Q: The target is a YbjN domain-containing protein from Caulobacteraceae: MDTSQTDETVLLSNDPLDVVEHVLTAENLPFDRTEDGDLAFSLAGDWKDYELWFAWRPEGDTLQLCLSMDQSVPRERRTAAHELIAAINPRVWLGHFELWEDGEIIFRHGMALMTGEQPSLAQAAAMIDVAVEAGDRFYPAFDFMLRGAKSPQEAIAACMFETVGEA

The starting binder is a nanobody, numbered sequentially along its chain: EVQLVESGGGLVQPGGSLRLSCAASGFTLNGNSNIGWVRRAPGKGEELVAYIKPRDGDTDYADSVKGRFTISADISKNTAYLQMNSLRVEDTAVYYCAKLLLLLPGVPLHWGQGTLVTVSS

Backbone model:
């Protein structure tokens, strides 16, 4: 009894990324492990394909999910990007957008896990859903700011009207 | 903020038809959103009746309603529909529109207020 359940439980309980792999496998979604040990995959979004990766840092007791919309902010626009991020993040219940040193806009969402803990399948799927929903909701604001040279206030206003009008 | 507003419930005789509507706001039906209908009958638990993945048009139905109910979505109106035909007394329930998880779509995330369907002579 313990041996067969222990074998399956040990595989799931030792690496939270194994649970994420189960969700992706069940949905027939390809994924890869990077050189850093992250679990990387892509999902189609409303506006573009998103690149996602999970990072497990056992010394930090945190499962992290990152989503990239492949938007890089040129140096002259980084102050505007920070202002837009500051306007967007209070509208986000879980996770947040940040600007990385290379200029990439990244959505990041984390779950605290103690050593030996794993998320449930539904919790792993919900982390992904939160990230994709945030990307779908706010991609137009970042795009308007970057492509249309809009102010942060104009970009967020267009996003709010566009969300209401998307029906 | 995600909102789901159901309409179209009412009183109908057995063998009749109703069409429920669910107006969605705060997200779009054209992509990574799964939407479905959950019903709660008196004295019973919740039953996921039908769902649709609007991106590829995939649908699934509870065995209790297969062949009688059809779920659809009109992306231009951001509205999902449940066409209920050959209604039976046991279909009497409050019907809730629900936004479901993108992956593992059997799990509801957001619920509407519900619309009552009563099937009786």
């Amino acid at each position: 009894m313990d041996t067969s359940q222990t074998d399956e439980t040990v595989l799931l309980s030792n690496d939270p990324l194994d649970v994420v792999e189960h969700v992706l496998t069940a949905e027939n979604l390809p994924f890869d492990r990077t050189e850093d040990g992250d679990l990387a995959f892509s999902l189609a979004g409303d506006w573009k394909d998103y690149e996602l990766w999970f990072a497990w840092r056992p010394e930090g007791d945190t499962l992290q999910l990152c989503l990239s919309m492949d938007q890089s902010v040129p140096r002259e626009r980084r102050t505007a990007a920070h202002e837009l991020i500051a306007a967007i993040n209070p509208r986000v219940w879980l996770g947040h957008f940040e600007l990385w040193e290379d200029g990439e806009i990244i959505f990041r969402h984390g779950m605290a896990l103690m050593t030996g803990e794993q998320p449930s399948l539904a919790q792993a799927a919900a982390m992904i859903d939160v990230a994709v929903e945030a990307g779908d909701r706010f991609y137009p604001a970042f795009d308007f700011m970057l492509r249309g040279a809009k102010s942060p206030q104009e970009a967020i206003a267009a996003c709010m009207f566009e969300t209401v009008g998307e029906a | 903020e995600v909102q789901l507003v159901e309409s179209g419930g009412g009183l109908v005789q057995p063998g009749g038809s109703l069409r429920l509507s669910c107006a969605a706001s705060g997200f779009t039906l054209n992509g990574n959103s799964n939407i479905g209908w959950v019903r709660r009958a008196p004295g019973k638990g919740e039953e996921l009746v039908a769902y649709i993945k609007p991106r590829d048009g995939d649908t699934d139905y509870a065995d209790s309603v297969k062949g009688r109910f059809t779920i659809s979505a009109d992306i231009s109106k951001n509205t999902a529909y449940l066409q209920m035909n050959s209604l039976r007394v046991e279909d009497t329930a409050v019907y809730y529109c629900a936004k479901l998880l993108l992956l593992l779509p059997g799990v509801p995330l957001h619920w509407g207020q519900g619309t009552l369907v009563t099937v009786s002579s």

A: All structures and binding effects here are computed, not measured.

Q: Does combining T28->Y in the binder's CDR1 with L102->T and L104->M in CDR3 compromise recognition of the target?

A: No, predicted recognition improves greatly, and this mutant becomes the template. T28 hydrogen-bonds to target D46; Y28 does so through its backbone and also lies against target D46 and W47. T102 gives up leucine's contact with target V132 but adds a second hydrogen bond to target D129. M104 loses a backbone hydrogen bond to target E27 and reaches target A122 as well as L121 and A125.

Elsewhere, binder L109 and H110 engage target D129 and E133, while binder N32 and L103 let go of target V132 and I128. No single substitution can take the credit.

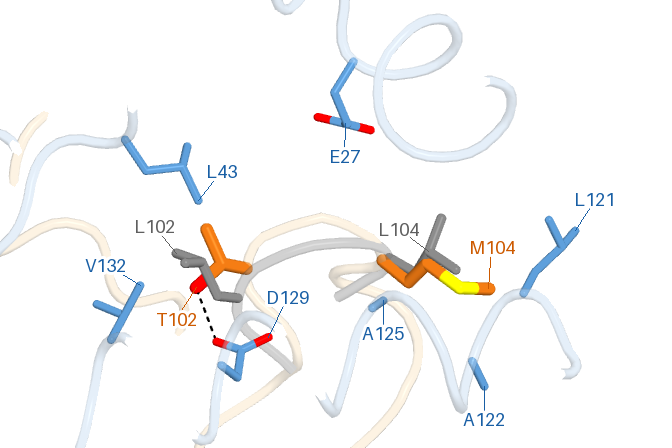
L104->M and L102->T near target E27, L121, A122, A125, D129 and V132, with old side chains gray, new ones orange and target residues blue. Throughout, dashed lines are the polar contacts of just the one model drawn; the description keeps to bonds found in a majority of the models.

Q: Characterise the effect of N32->W in CDR1 on binding.

A: Very unfavourable: predicted binding suffers badly. N32 hydrogen-bonds to the backbone of target A44, whereas the mutant has no reliable placement on the target. Tryptophan may be too bulky to replace a small amide so close to the target's main chain.

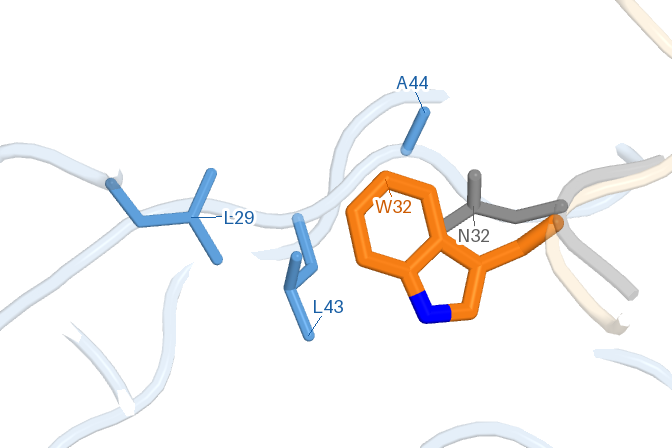
N32->W laid onto the template's pose, near target L29, L43 and A44.

Q: True or false: H110->Y in CDR3 strengthens binding.

A: False; binding is predicted to get much weaker. H110 rests against target E133 and hydrogen-bonds to it, but with tyrosine no convincing complex emerges. Tyrosine can also donate a hydrogen bond, though its longer reach may put the donor in an unsuitable place.

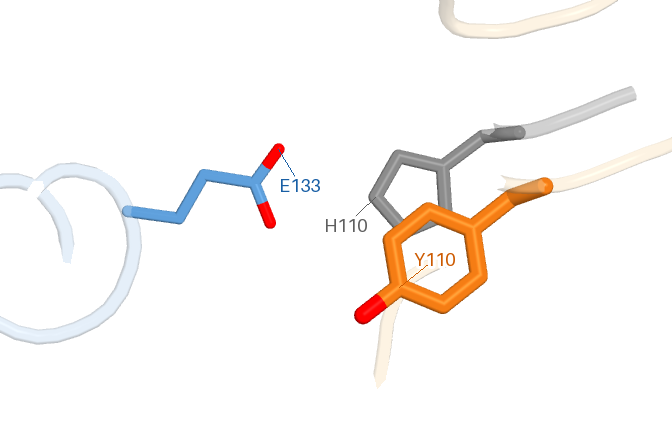
H110->Y beside target E133.

Q: Does L109->S in CDR3 compromise recognition?

A: Yes, predicted recognition is severely compromised. L109 leans on target D129, and the serine mutant cannot be placed with certainty. Even beside an acidic residue, a small hydroxyl side chain apparently cannot replace the packing that leucine supplies.

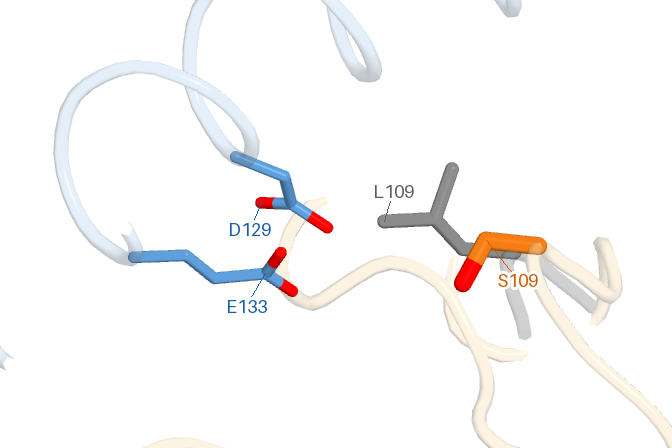
L109->S near target D129 and E133.

Q: Characterise the effect of L101->M in CDR3.

A: Strongly unfavourable for modelled binding. L101 sits on target A122, A125, A126 and D129, along one face of a helix. With methionine, the binding arrangement is unresolved. Hydrophobicity alone seems insufficient, and leucine's branched shape may fit these alanines better than a flexible chain does.

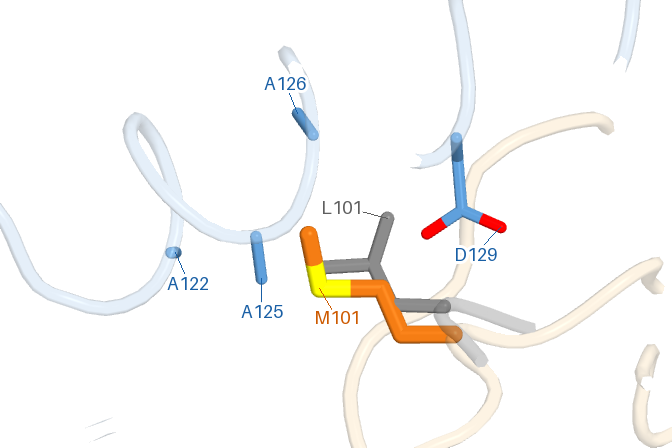
L101->M laid onto the template's pose, against target A122, A125, A126 and D129.

Q: True or false: Y28->D in CDR1, with L103->I and P105->N in CDR3, strengthens binding.

A: False; predicted binding is far weaker, with no dependable docking. In the template, Y28 contacts target D46 and W47, L103 contacts target V23, E27 and L29, and P105 only grazes target E27. Aspartate might repel D46, and the other substitutions might reshape CDR3, but their effects cannot be separated.

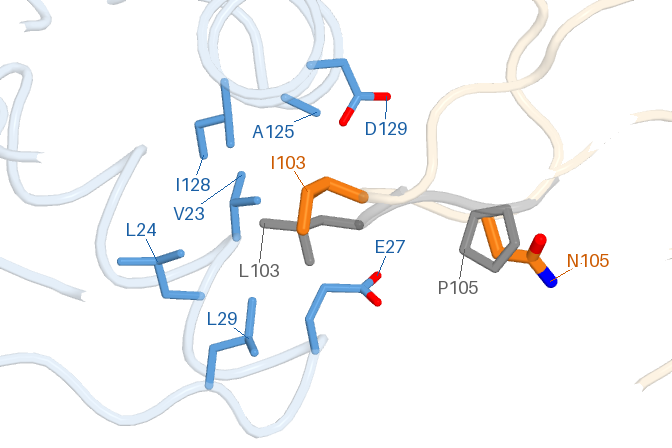
L103->I and P105->N near target V23, E27, L29 and I128.

Q: Does R55->L in CDR2 compromise recognition?

A: No, predicted recognition is essentially unaffected, and the template keeps arginine. R55 just brushes target A44, and leucine makes no lasting contact, which suggests a peripheral position. A salt bridge from binder K53 to target E27 appears, without a net benefit.

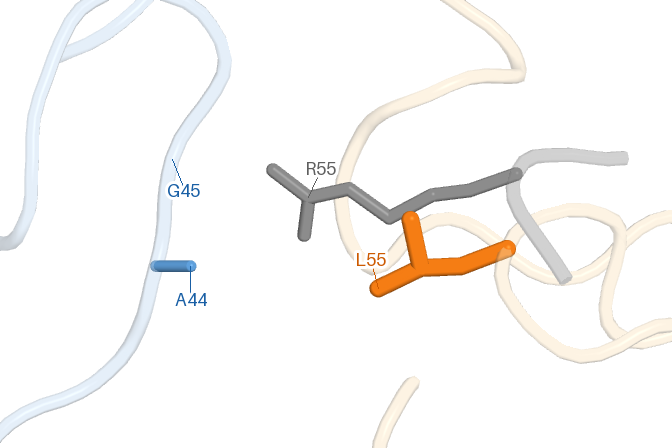
R55->L near target A44 and G45.

Q: Characterise the effect of Y28->A in CDR1.

A: Unfavourable: predicted binding suffers. Alanine keeps the backbone hydrogen bond to target D46 but loses tyrosine's packing against target D46 and W47. A new contact between binder N32 and target A44 does not compensate, so the large aromatic side chain probably contributes in its own right.

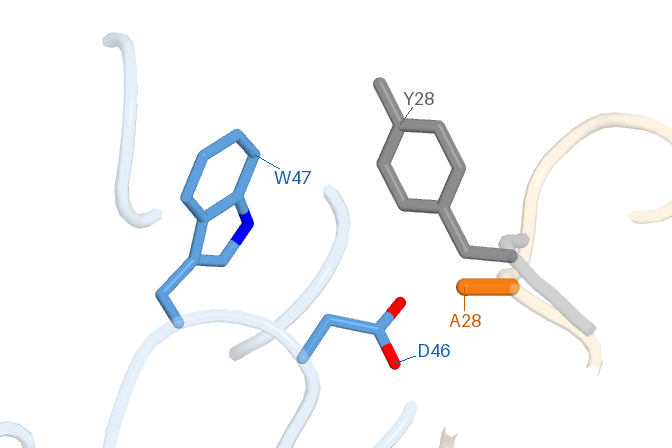
Y28->A beside target D46 and W47.

Q: True or false: L101->Y in CDR3 strengthens binding.

A: False; computed binding drops sharply. Leucine's fit against target A122, A125, A126 and D129 gives way to an ill-defined complex. The ring may be too large, and since methionine also fares badly, this site seems to select for shape.

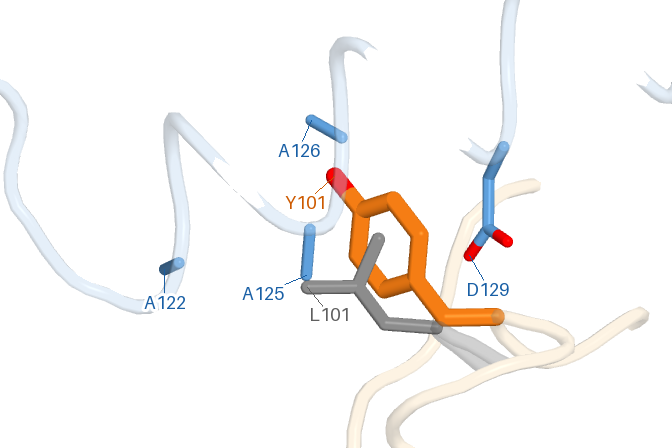
L101->Y near target A122, A125, A126 and D129.

Q: Does R55->V in CDR2 compromise recognition?

A: No, modelled recognition stays about the same, and valine is not adopted. Arginine's faint contact with target A44 goes, and nothing steady replaces it. Together with the leucine mutant, this suggests that neither length nor positive charge matters much here.

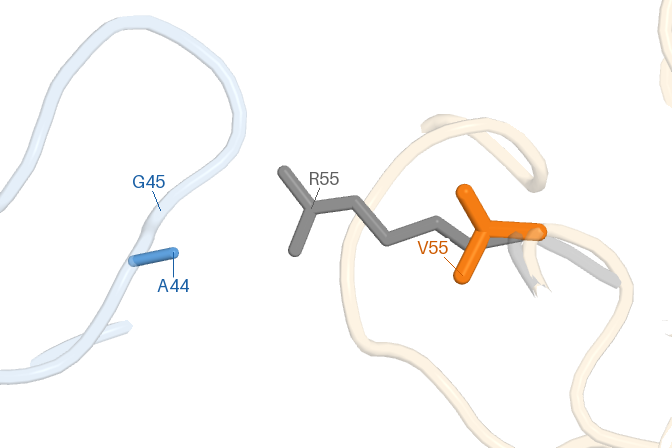
R55->V near target A44 and G45.

Q: Characterise the effect of L109->D in CDR3.

A: Very unfavourable: predicted binding falls steeply. Leucine lies against target D129, whereas the mutant finds no trustworthy position. Repulsion from target D129 and E133 is plausible, but uncharged serine is also very damaging, so lost leucine packing may be the shared cause.

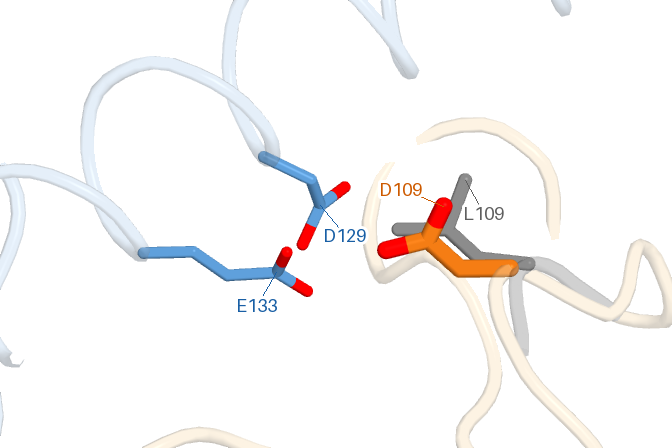
L109->D laid onto the template's pose, near target D129 and E133.

Q: True or false: G26->V, G31->H and N32->I, all in CDR1, together strengthen binding.

A: False; binding is expected to be much weaker, and the mutant's placement is uncertain. In the template, G26 makes no stable contact, G31 skims target D46, and N32 hydrogen-bonds to the backbone of target A44. Isoleucine's side chain cannot make that bond, and replacing glycines may strain the loop, though the responsible substitution is unknown.

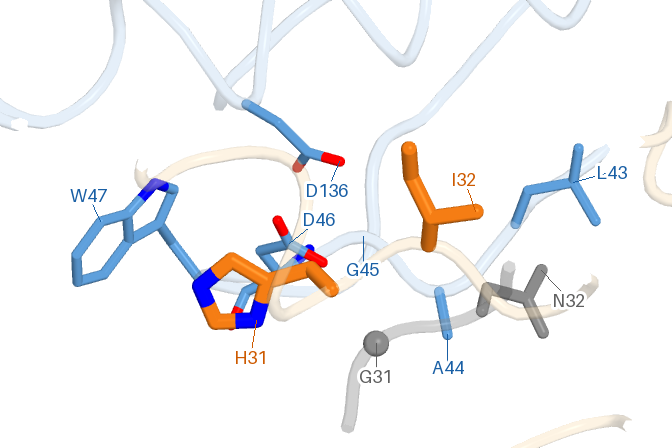
G31->H and N32->I laid onto the template's pose, near target L43, A44, G45, D46 and W47.

Q: Does G31->E in CDR1, with K99->H and L103->F in CDR3, compromise recognition?

A: Yes, predicted recognition is badly compromised, leaving no credible docking. Glutamate brings negative charge to where G31 grazes target D46. Histidine, mostly neutral, is a doubtful replacement for K99 in its salt bridge with target E133. Phenylalanine may crowd L103's site on target V23, E27 and L29. Any of these could contribute.

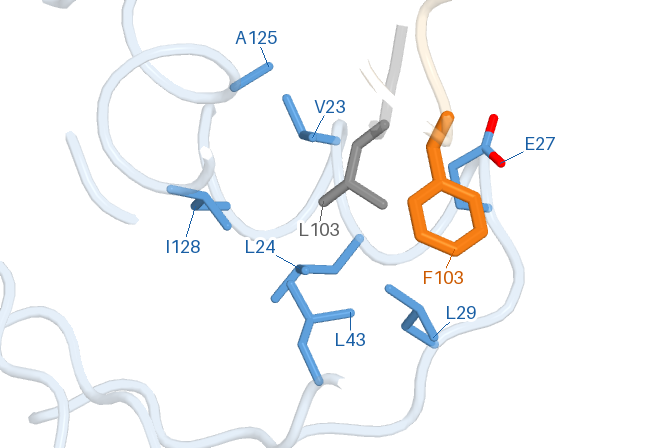
L103->F laid onto the template's pose, among target V23, L24, E27, L29 and I128.

Q: Characterise the effect of S33->H in CDR1.

A: Favourable: predicted binding improves, and H33 joins the template. Serine has no consistent contact with the target, whereas histidine rests against target D46 and hydrogen-bonds to it. The longer side chain probably brings a donor within reach of the carboxylate.

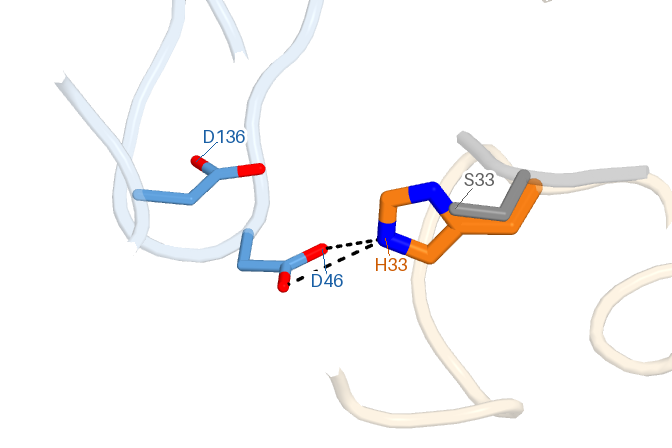
S33->H near target D46 and D136.

Q: True or false: D58->T in CDR2 strengthens binding.

A: False; predicted binding is essentially unchanged, so D58 stays. Neither residue holds a contact with the target. Removing a negative charge might seem useful against an acidic surface, but this one is probably too distant to matter.

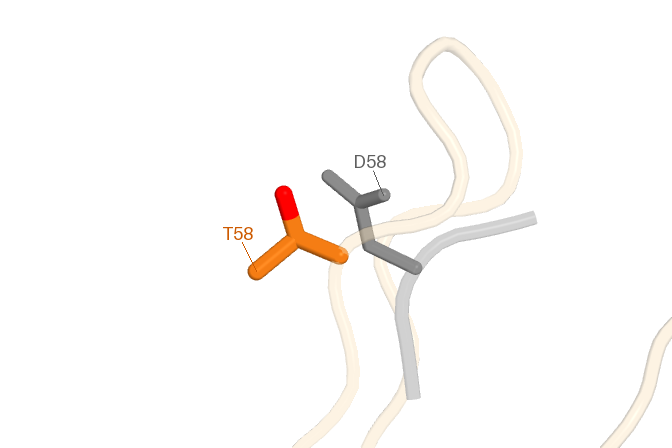
D58->T, with no target residue close enough to be drawn.

Q: Does combining G26->D and Y28->K in CDR1 with K99->H in CDR3 compromise recognition?

A: Yes, modelled recognition deteriorates greatly, with no well-defined complex. In the current template, G26 lightly touches target F161, Y28 lies against target W47, and K99 pairs with target E133. Losing the ring would fit the alanine result at position 28, and losing the salt bridge may add to the damage, but neither is isolated here.

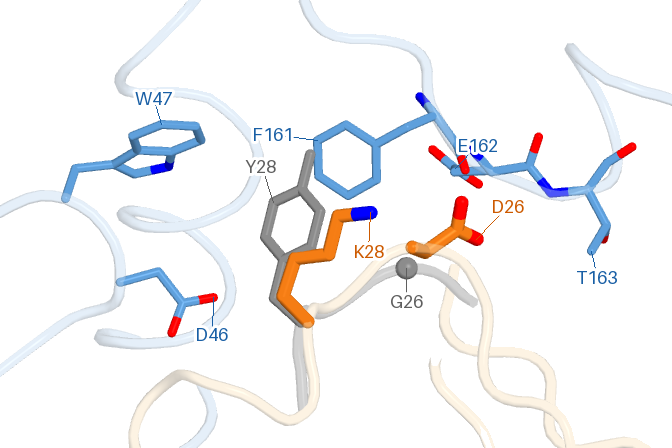
Y28->K and G26->D laid onto the template's pose, near target D46, W47, F161, E162 and T163.

Q: Characterise the effect of P54->T in CDR2.

A: Favourable: computed binding improves, and T54 enters the template. Neither proline nor threonine steadily touches the target, so direct contacts do not explain the gain. Binder Y28 regains its backbone hydrogen bond to target D46, and binder K53 forms a salt bridge with target E27. Removing proline may let the loops settle differently, although that salt bridge also appears with R55->L, which brings no improvement.

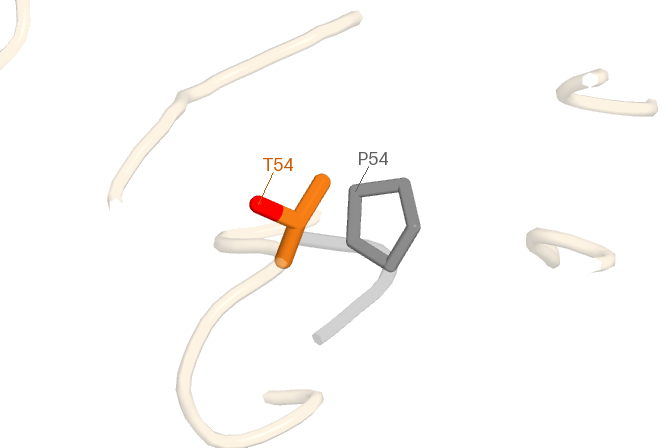
P54->T, with no target residue near enough to be shown.

Q: True or false: N32->G in CDR1, with L103->I and L109->D in CDR3, strengthens binding.

A: False; predicted binding gets far weaker, and the mutant cannot be reliably positioned. In this template, N32 only brushes target L43 and A44, L103 nestles among target V23, E27, L29 and I128, and L109 meets target D129. L109->D alone is very damaging in an earlier template and may suffice here, leaving the other two effects unknown.

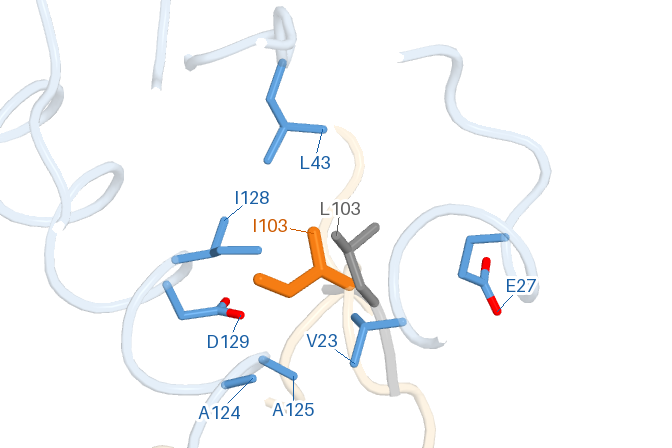
L103->I laid onto the template's pose, near target V23, E27, A125 and I128.

Q: Which design is best overall?

A: It carries T28->Y, S33->H, P54->T, L102->T and L104->M. It is predicted to bind far better than the starting nanobody, with a confidently modelled interface.

Its sequence is: EVQLVESGGGLVQPGGSLRLSCAASGFYLNGNHNIGWVRRAPGKGEELVAYIKTRDGDTDYADSVKGRFTISADISKNTAYLQMNSLRVEDTAVYYCAKLLTLMPGVPLHWGQGTLVTVSS

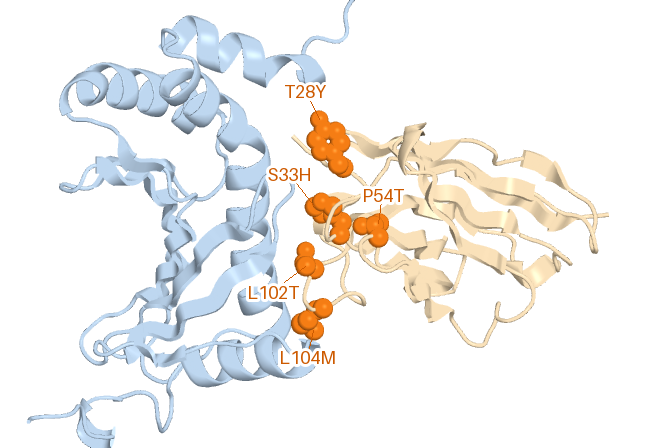
The whole final complex, with the target pale blue, the binder pale orange and the side chains that differ from the start as orange spheres.

Q: What does this target want from a binder?

A: The predictions favour a CDR3 that covers the target's helices with well-fitting hydrophobic side chains: L101 and M104 on the face around target A122 and A125, L103 against target V23, L29 and I128, and L109 against target D129. In CDR1, they favour an aromatic ring at position 28, against target W47.

They also favour hydrogen-bond donors and positive charges facing the target's acids: binder H33 to target D46, T102 to target D129, K99 and H110 to target E133, and K53 to target E27. Threonine is preferred to proline at binder position 54, probably indirectly, while positions 55 and 58 tolerate the substitutions tried.

The predictions argue against methionine or tyrosine at binder position 101, serine or aspartate at 109, tyrosine at 110, tryptophan at 32 and alanine at 28. Keeping K99 and L103 looks prudent, though the evidence comes only from their contacts and from mutants with several substitutions.